# Mutations in a minibinder directed at a Monodopsidaceae GST-domain protein

The target was a GST N-terminal domain-containing protein from Monodopsidaceae, and the binder was a helical protein of 76 residues. All structures and outcomes here came from computer prediction, not from experiment.

Target sequence: MSTQVDKRPNLYIYDHCPFCVRARIIFGLKRIPHQLIFLDNDDADTPTALVGKKMVPILEMIDAKGERVVMPESMDIVKRIDEDPRWGPPVLRRGSDREDIKAFFASIADLSRRCTRPRFALSSVLPEFHTPAARAAFVRNHPFKSPPFDYTENLQNKSLVADLSARLRELDAMLFSDECVTEGGFSYDDVDLFGKVRGLTIVAGLVLPPRLKAYVEAFGEKTEIPLYYQMGL

Starting binder: MSKRRFIYLLRQKLYEALMKGAKEDIYEAGEELIEEGADEELVLKLVFKAITLFNKNMTAKEVLEEVYREIEELEE

Predicted complex (target, then binder):
């Protein structure tokens, strides 16, 4: 992968992956120099060599004692980096495990996947989907549970985009403010939420309600995680 | 540098630069590729192509599609 372990942390990711977005947040928030290593979506060898199985995100770095650290699990990565004194004091408040937001995302899971997955896989310009093999693997591994099963058919169905836009009004009402999802300030709840909503910006024509739109745009800027508006299908 | 390694590094650096949306980031990505051992002539060709398309107000997606198409031609 890297020819040498750089002084900067390496973060092995898929750009589209919500868990990878969660891990990226802390690096952007604290302006930590780091390297993003975008893996092909069908690459099992690289993650297996690092952590013993095909998964992302993976953090690789040299810790404060000079020892190499390689670790998976997005929230563990966020916590590890936020609490590392080399990059200042922790900036994330404890989350409250918003069950209402969890239930909301469960209720739109199929709809959201039909809107986003075809746009991720069929765009061909996201780094994890550069090759036809990587795109085919993603489609094969992420079937829809009911008709229509075809990715292109779902991509072209504008009613799905309208339906998702309508459902997002519910999420908009669940945000405490356009700056943080939970009263009390910026927290692990925001890490979780942004991980779930950043990918929605790939959906051309999706209408983000005002609070959610302001939240997503400000958060992307604050964390230096680009939104997908120029990539939209 | 091997062709596979170049393509991986190009995807990382140019994609990231184009998603940030500043011309300066595209130039910086090119410099980093050369520092990593990529062929300077090839890097400059692709960077100038990306800059040209960027100046035409093409989207990041459109620029990436054109650059990737050129790389596919090299692979053949």

The target's site comprised a strand (L36 to F38), nearby R8 and D15, a central loop (S124 to H130) and the C-terminal loop (P226 to L233). On binder helix 1, R11 formed a salt bridge with target D40, Q12 lay against F38, Y15 hydrogen-bonded to D15, and M19 met the C-terminal loop. On binder helix 4, A60 contacted target Q230, while K61, L64, E65 and Y68 surrounded V125.

Each variant was made from, and compared with, the best design up to that point, called the working design. Mutated positions always belong to the binder.

## Helices 1 and 4 across the site

The predicted interface after I7D+Y8L+A60E+E65A was much less stable. I7 had made no steady contact, Y8 had grazed target F38 and D40, A60 had hydrogen-bonded through its backbone to Q230, and E65 had rested on V125. The variant could not be placed reliably on the target, so no single mutation could be blamed.

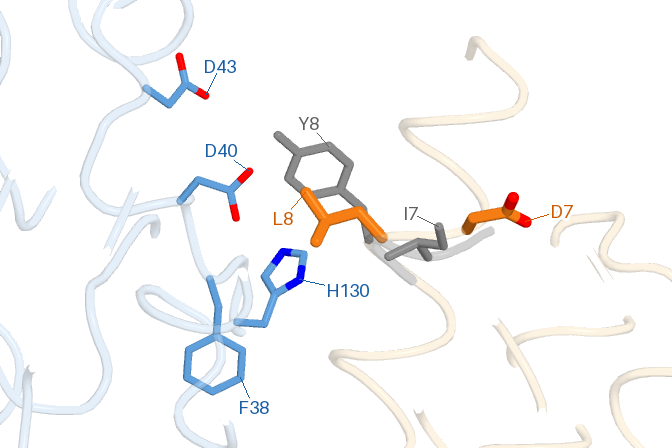
Y8L and I7D near target F38, D40, D43 and H130, with old side chains in gray, new ones in orange and target residues in blue. Only one of the repeated predictions is pictured each time, with dashes for its possible hydrogen bonds; the text goes by what most predictions agree on, which may be fewer bonds.

The binder bearing M19W+A60F+L64S was predicted to engage the target far less tightly than the working design, again without a dependable binding mode. M19 had fitted against target P226, Y228 and M231. Bulky rings at 19 and 60 may have crowded the C-terminal loop, while serine offered little to replace leucine's hydrophobic contact with V125.

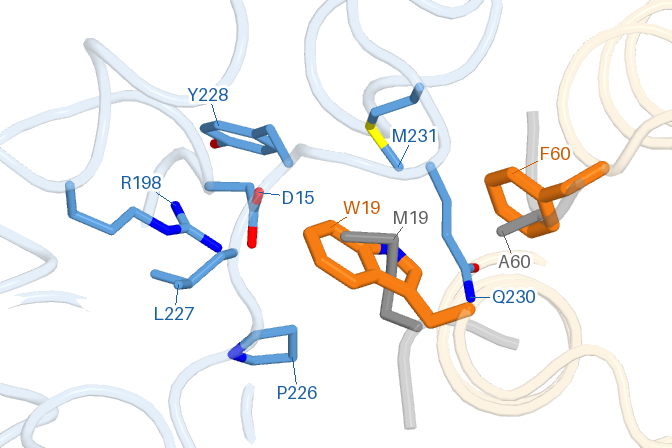
M19W and A60F near target P226, Y228, Q230 and M231.

The expected effect of L64V on affinity was detrimental, and the modelled complex became uncertain. Valine is shorter than leucine and less suited to a helix, so covering target V125 probably required more than hydrophobicity alone.

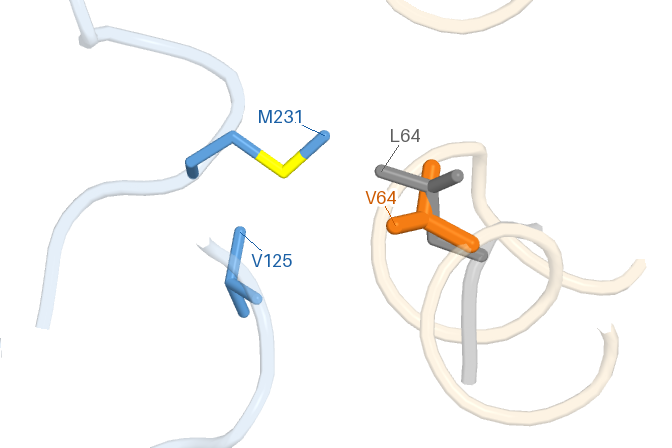
L64V beside target V125 and M231.

With the working design as the baseline, R5Q+Y15R+T59Q sharply lowered predicted affinity and left no trustworthy pose. R5 and T59 had been marginal to the interface, whereas Y15 had bonded to target D15 and nestled against F38, L126 and P127. Losing that ring was the likeliest cause, though it was not tested alone.

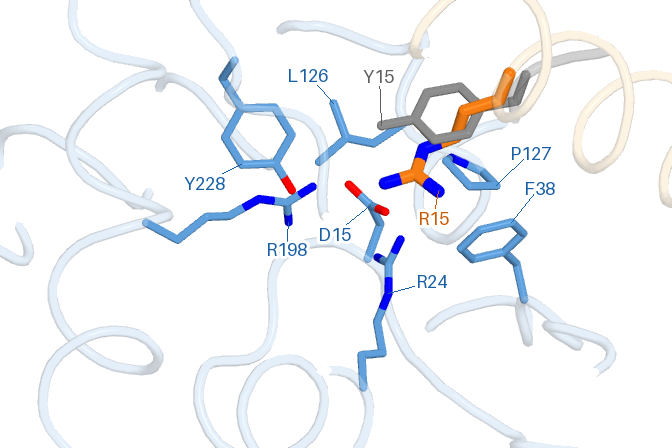
Y15R, with the variant laid onto the earlier design's pose, among target D15, F38, L126 and P127.

## Helix 4 at the target's C-terminal loop

The A60H variant was predicted to bind worse. Histidine still touched target Q230, but the backbone hydrogen bond to that residue disappeared, suggesting that the ring disturbed the close approach of the helix.

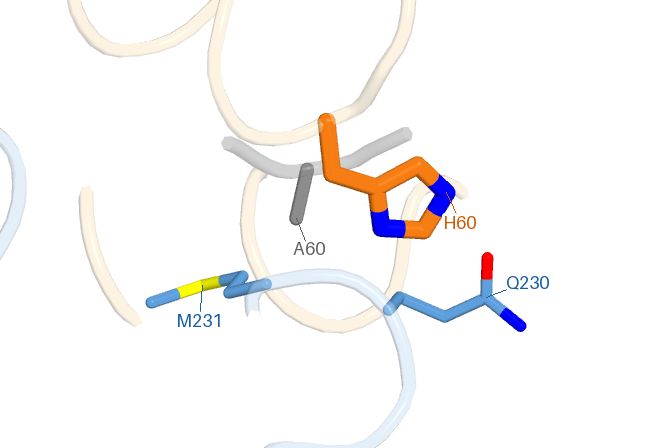
A60H beside target Q230 and M231.

After K61R, the modelled interface was plausibly more stable, and this variant became the working design. Arginine kept lysine's contacts with target V125 and M231, reached L233, and gained a backbone-to-backbone hydrogen bond with Q230. Binder A60 now also bonded to the Q230 backbone, and L64 met M231. With charge unchanged, the longer, flat-ended side chain probably helped by seating the helix more closely against the loop.

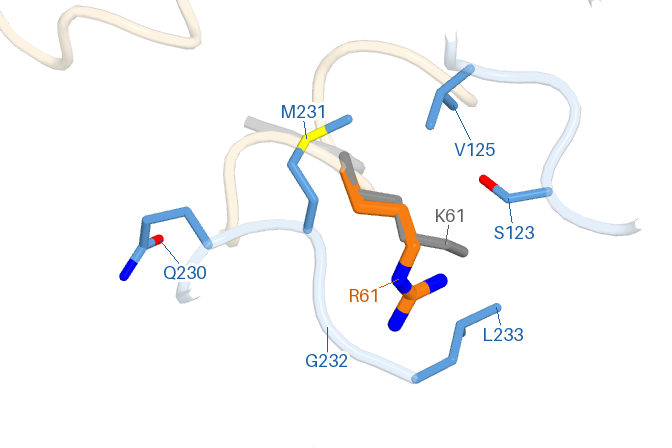
K61R among target V125, Q230, M231 and L233.

The binder bearing A60K+Y68F was predicted to engage the target more tightly, and both mutations were carried forward. K60 retained a backbone hydrogen bond to target Q230 and added contact with M231, plausibly through its long aliphatic stem. F68 stayed on V125 but gave up H130. Binder Y15 and R61 also lost touch with V125, and Q12 lost a bond to the F38 backbone, so the gain came with trade-offs and could not be assigned to either mutation.

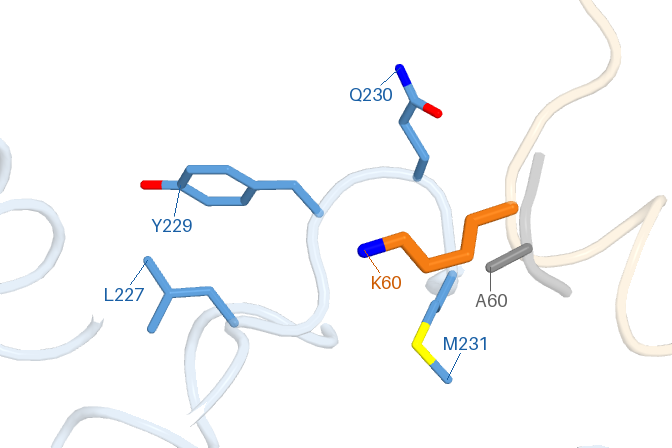
A60K beside target Y229, Q230 and M231.

## Helix 1 and the start of helix 4

The computed effect of Q12A+Y15Q on affinity was strongly detrimental, with no reliable placement of the binder. Both residues had lain against target F38. Glutamine can hydrogen-bond, but it probably could not replace the broad ring of Y15 against F38, L126 and P127.

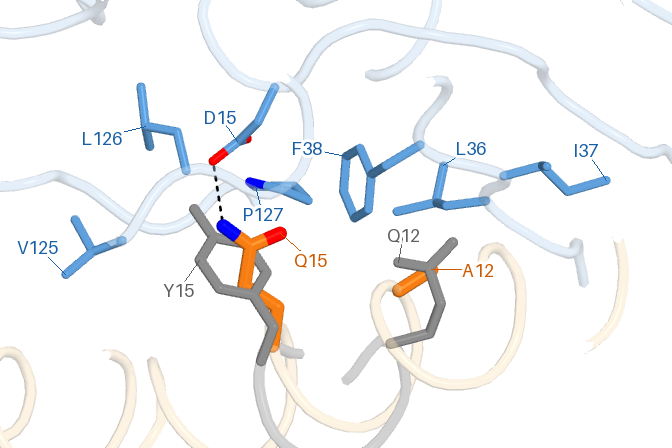
Y15Q and Q12A near target D15, F38, L126 and P127.

Relative to the working design, Y8F+L18V+A22T raised predicted affinity, and all three were kept. F8 only brushed target I37 and F38, as tyrosine had, and positions 18 and 22 remained without steady contacts. Binder Q12 regained its hydrogen bond to the F38 backbone, hinting at a small shift of helix 1, but the mutated residues' own contacts did not explain the gain.

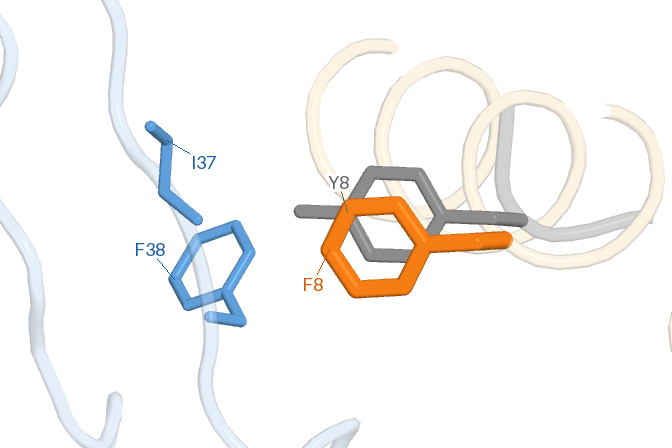
Y8F beside target I37 and F38.

The F8L+K13F+K20I+K60M variant was predicted to bind much worse and yielded no credible complex. Of the replaced residues, only K60 had been firmly engaged, with target Q230 and M231. Exchanging three lysines for hydrophobic residues also substantially changed the binder's surface, leaving the cause unresolved.

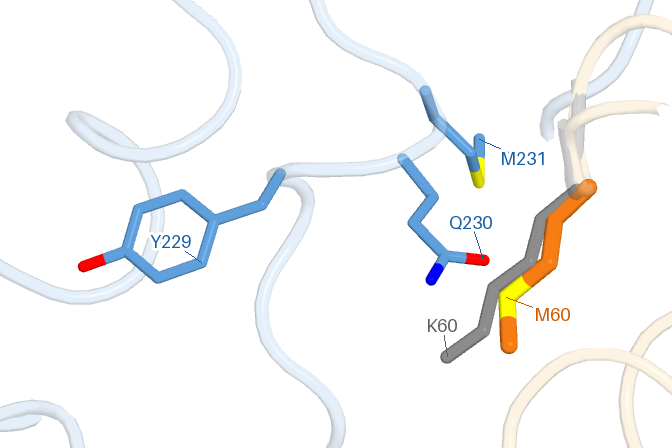
K60M near target Y229, Q230 and M231.

The modelled interface after Q12R+E16Y+T59F+R61F was far less stable, despite new contacts. R12 formed a salt bridge with target D40 and bonded to the P127 backbone, while Y16 covered L36 and F38. However, F59 only skimmed Q230, where threonine had sat firmly, and F61 lacked the backbone bond to Q230. Binder Y15 also left F38, and E65 left V125. These losses may have outweighed the additions.

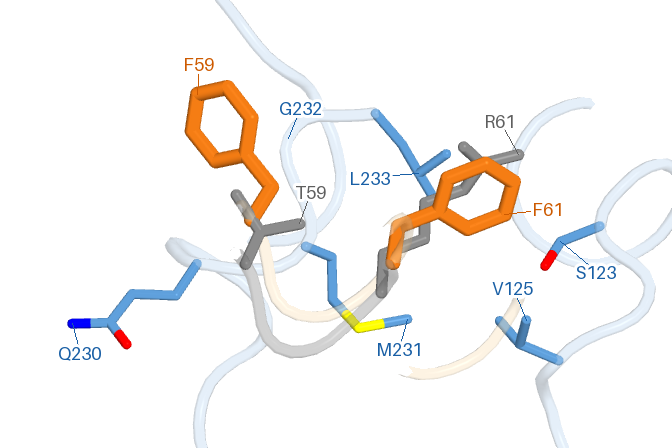
R61F and T59F near target V125, Q230, M231 and L233.

The binder bearing K60G was expected to engage the target less tightly than the working design. Backbone hydrogen bonding to target Q230 survived, but the side-chain contacts with Q230 and M231 were gone. Binder T59 also lost Q230, and Y15 shifted from F38 toward V125 and M231. Backbone bonding alone thus seemed insufficient, and glycine may also have loosened the helix.

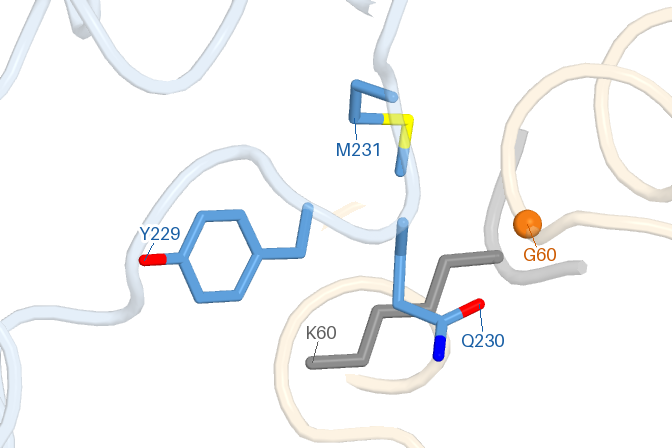
K60G beside target Y229, Q230 and M231.

## The target's strand and C-terminal loop

The predicted effect of F6A+E16Q+I51V+F54H on affinity was beneficial, and this variant became the working design. E16 had scarcely reached target L36, whereas Q16 settled against both L36 and F38, perhaps because a neutral amide is easier to accommodate beside hydrophobic residues than a carboxylate. Positions 6, 51 and 54 made no steady target contact before or after, although indirect contributions could not be excluded.

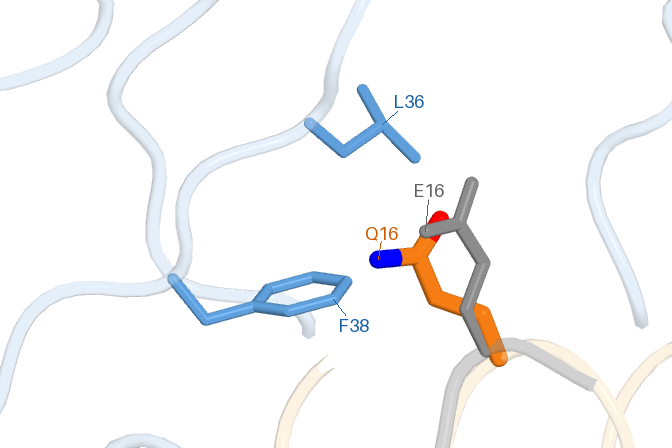
E16Q beside target L36 and F38.

Against that baseline, R61I greatly lowered predicted affinity. Isoleucine still touched target V125 and M231 but lost L233 and the backbone bond to Q230. Binder K60 lost its own Q230 bond, and both K60 and L64 parted from M231. A short, beta-branched side chain apparently unseated this end of the helix, and a new salt bridge between binder E32 and target R8 did not compensate.

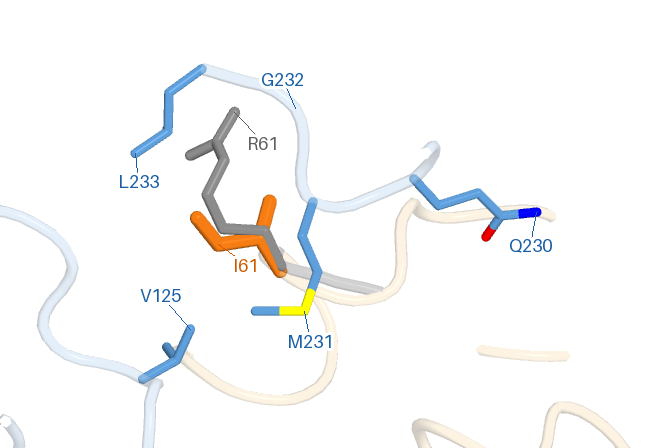
R61I among target V125, Q230, M231 and L233.

The Q16M+E32N+K60Y+F68I variant was predicted to bind far worse. M16 extended to target P226, and binder R11 gained a hydrogen bond to H130, while N32 remained off the interface. Y60 kept a backbone bond to Q230 but lost M231, and I68 still touched V125, without an aromatic ring. The changes at 60 and 68 were plausible causes, but the contacts did not settle the matter.

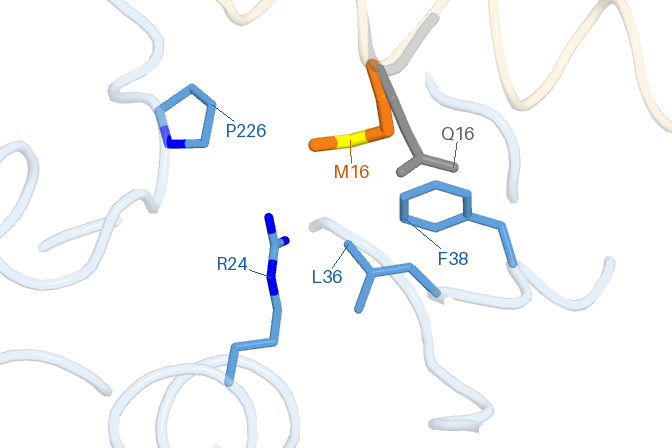
Q16M near target L36, F38 and P226.

## The complete interface

The best design overall combined F6A+Y8F+E16Q+L18V+A22T+I51V+F54H+A60K+K61R+Y68F. It was predicted to bind far better than the starting binder, with a confidently modelled interface.

Final binder: MSKRRAIFLLRQKLYQAVMKGTKEDIYEAGEELIEEGADEELVLKLVFKAVTLHNKNMTKREVLEEVFREIEELEE

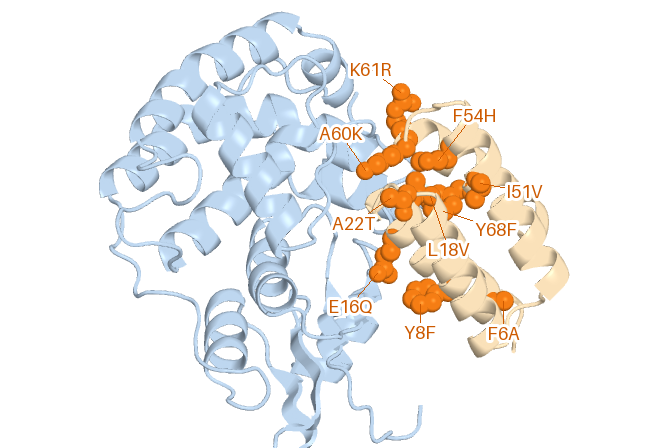
The whole final complex, with the target in pale blue, the binder in pale orange and side chains differing from the start as orange spheres.

On helix 1, the predictions favored tyrosine at 15, bonding to target D15 while covering F38, L126 and P127. Glutamines at 12 and 16 lay along the target's strand, and M19 met P226, Y228 and M231. Most of this evidence came from combined mutations.

The clearest preferences lay on helix 4, where the backbone at 60 and 61 hydrogen-bonded to target Q230. The predictions favored arginine at 61, reaching M231 and L233, lysine at 60, lying along Q230 and M231, and leucine at 64, which joined E65 and F68 around V125. They disfavored histidine or glycine at 60, isoleucine at 61 and valine at 64 and, less conclusively, aromatic residues at 59 to 61 or removal of the ring at 15. Extra salt bridges did not rescue variants that loosened the hold on the target's C-terminal loop.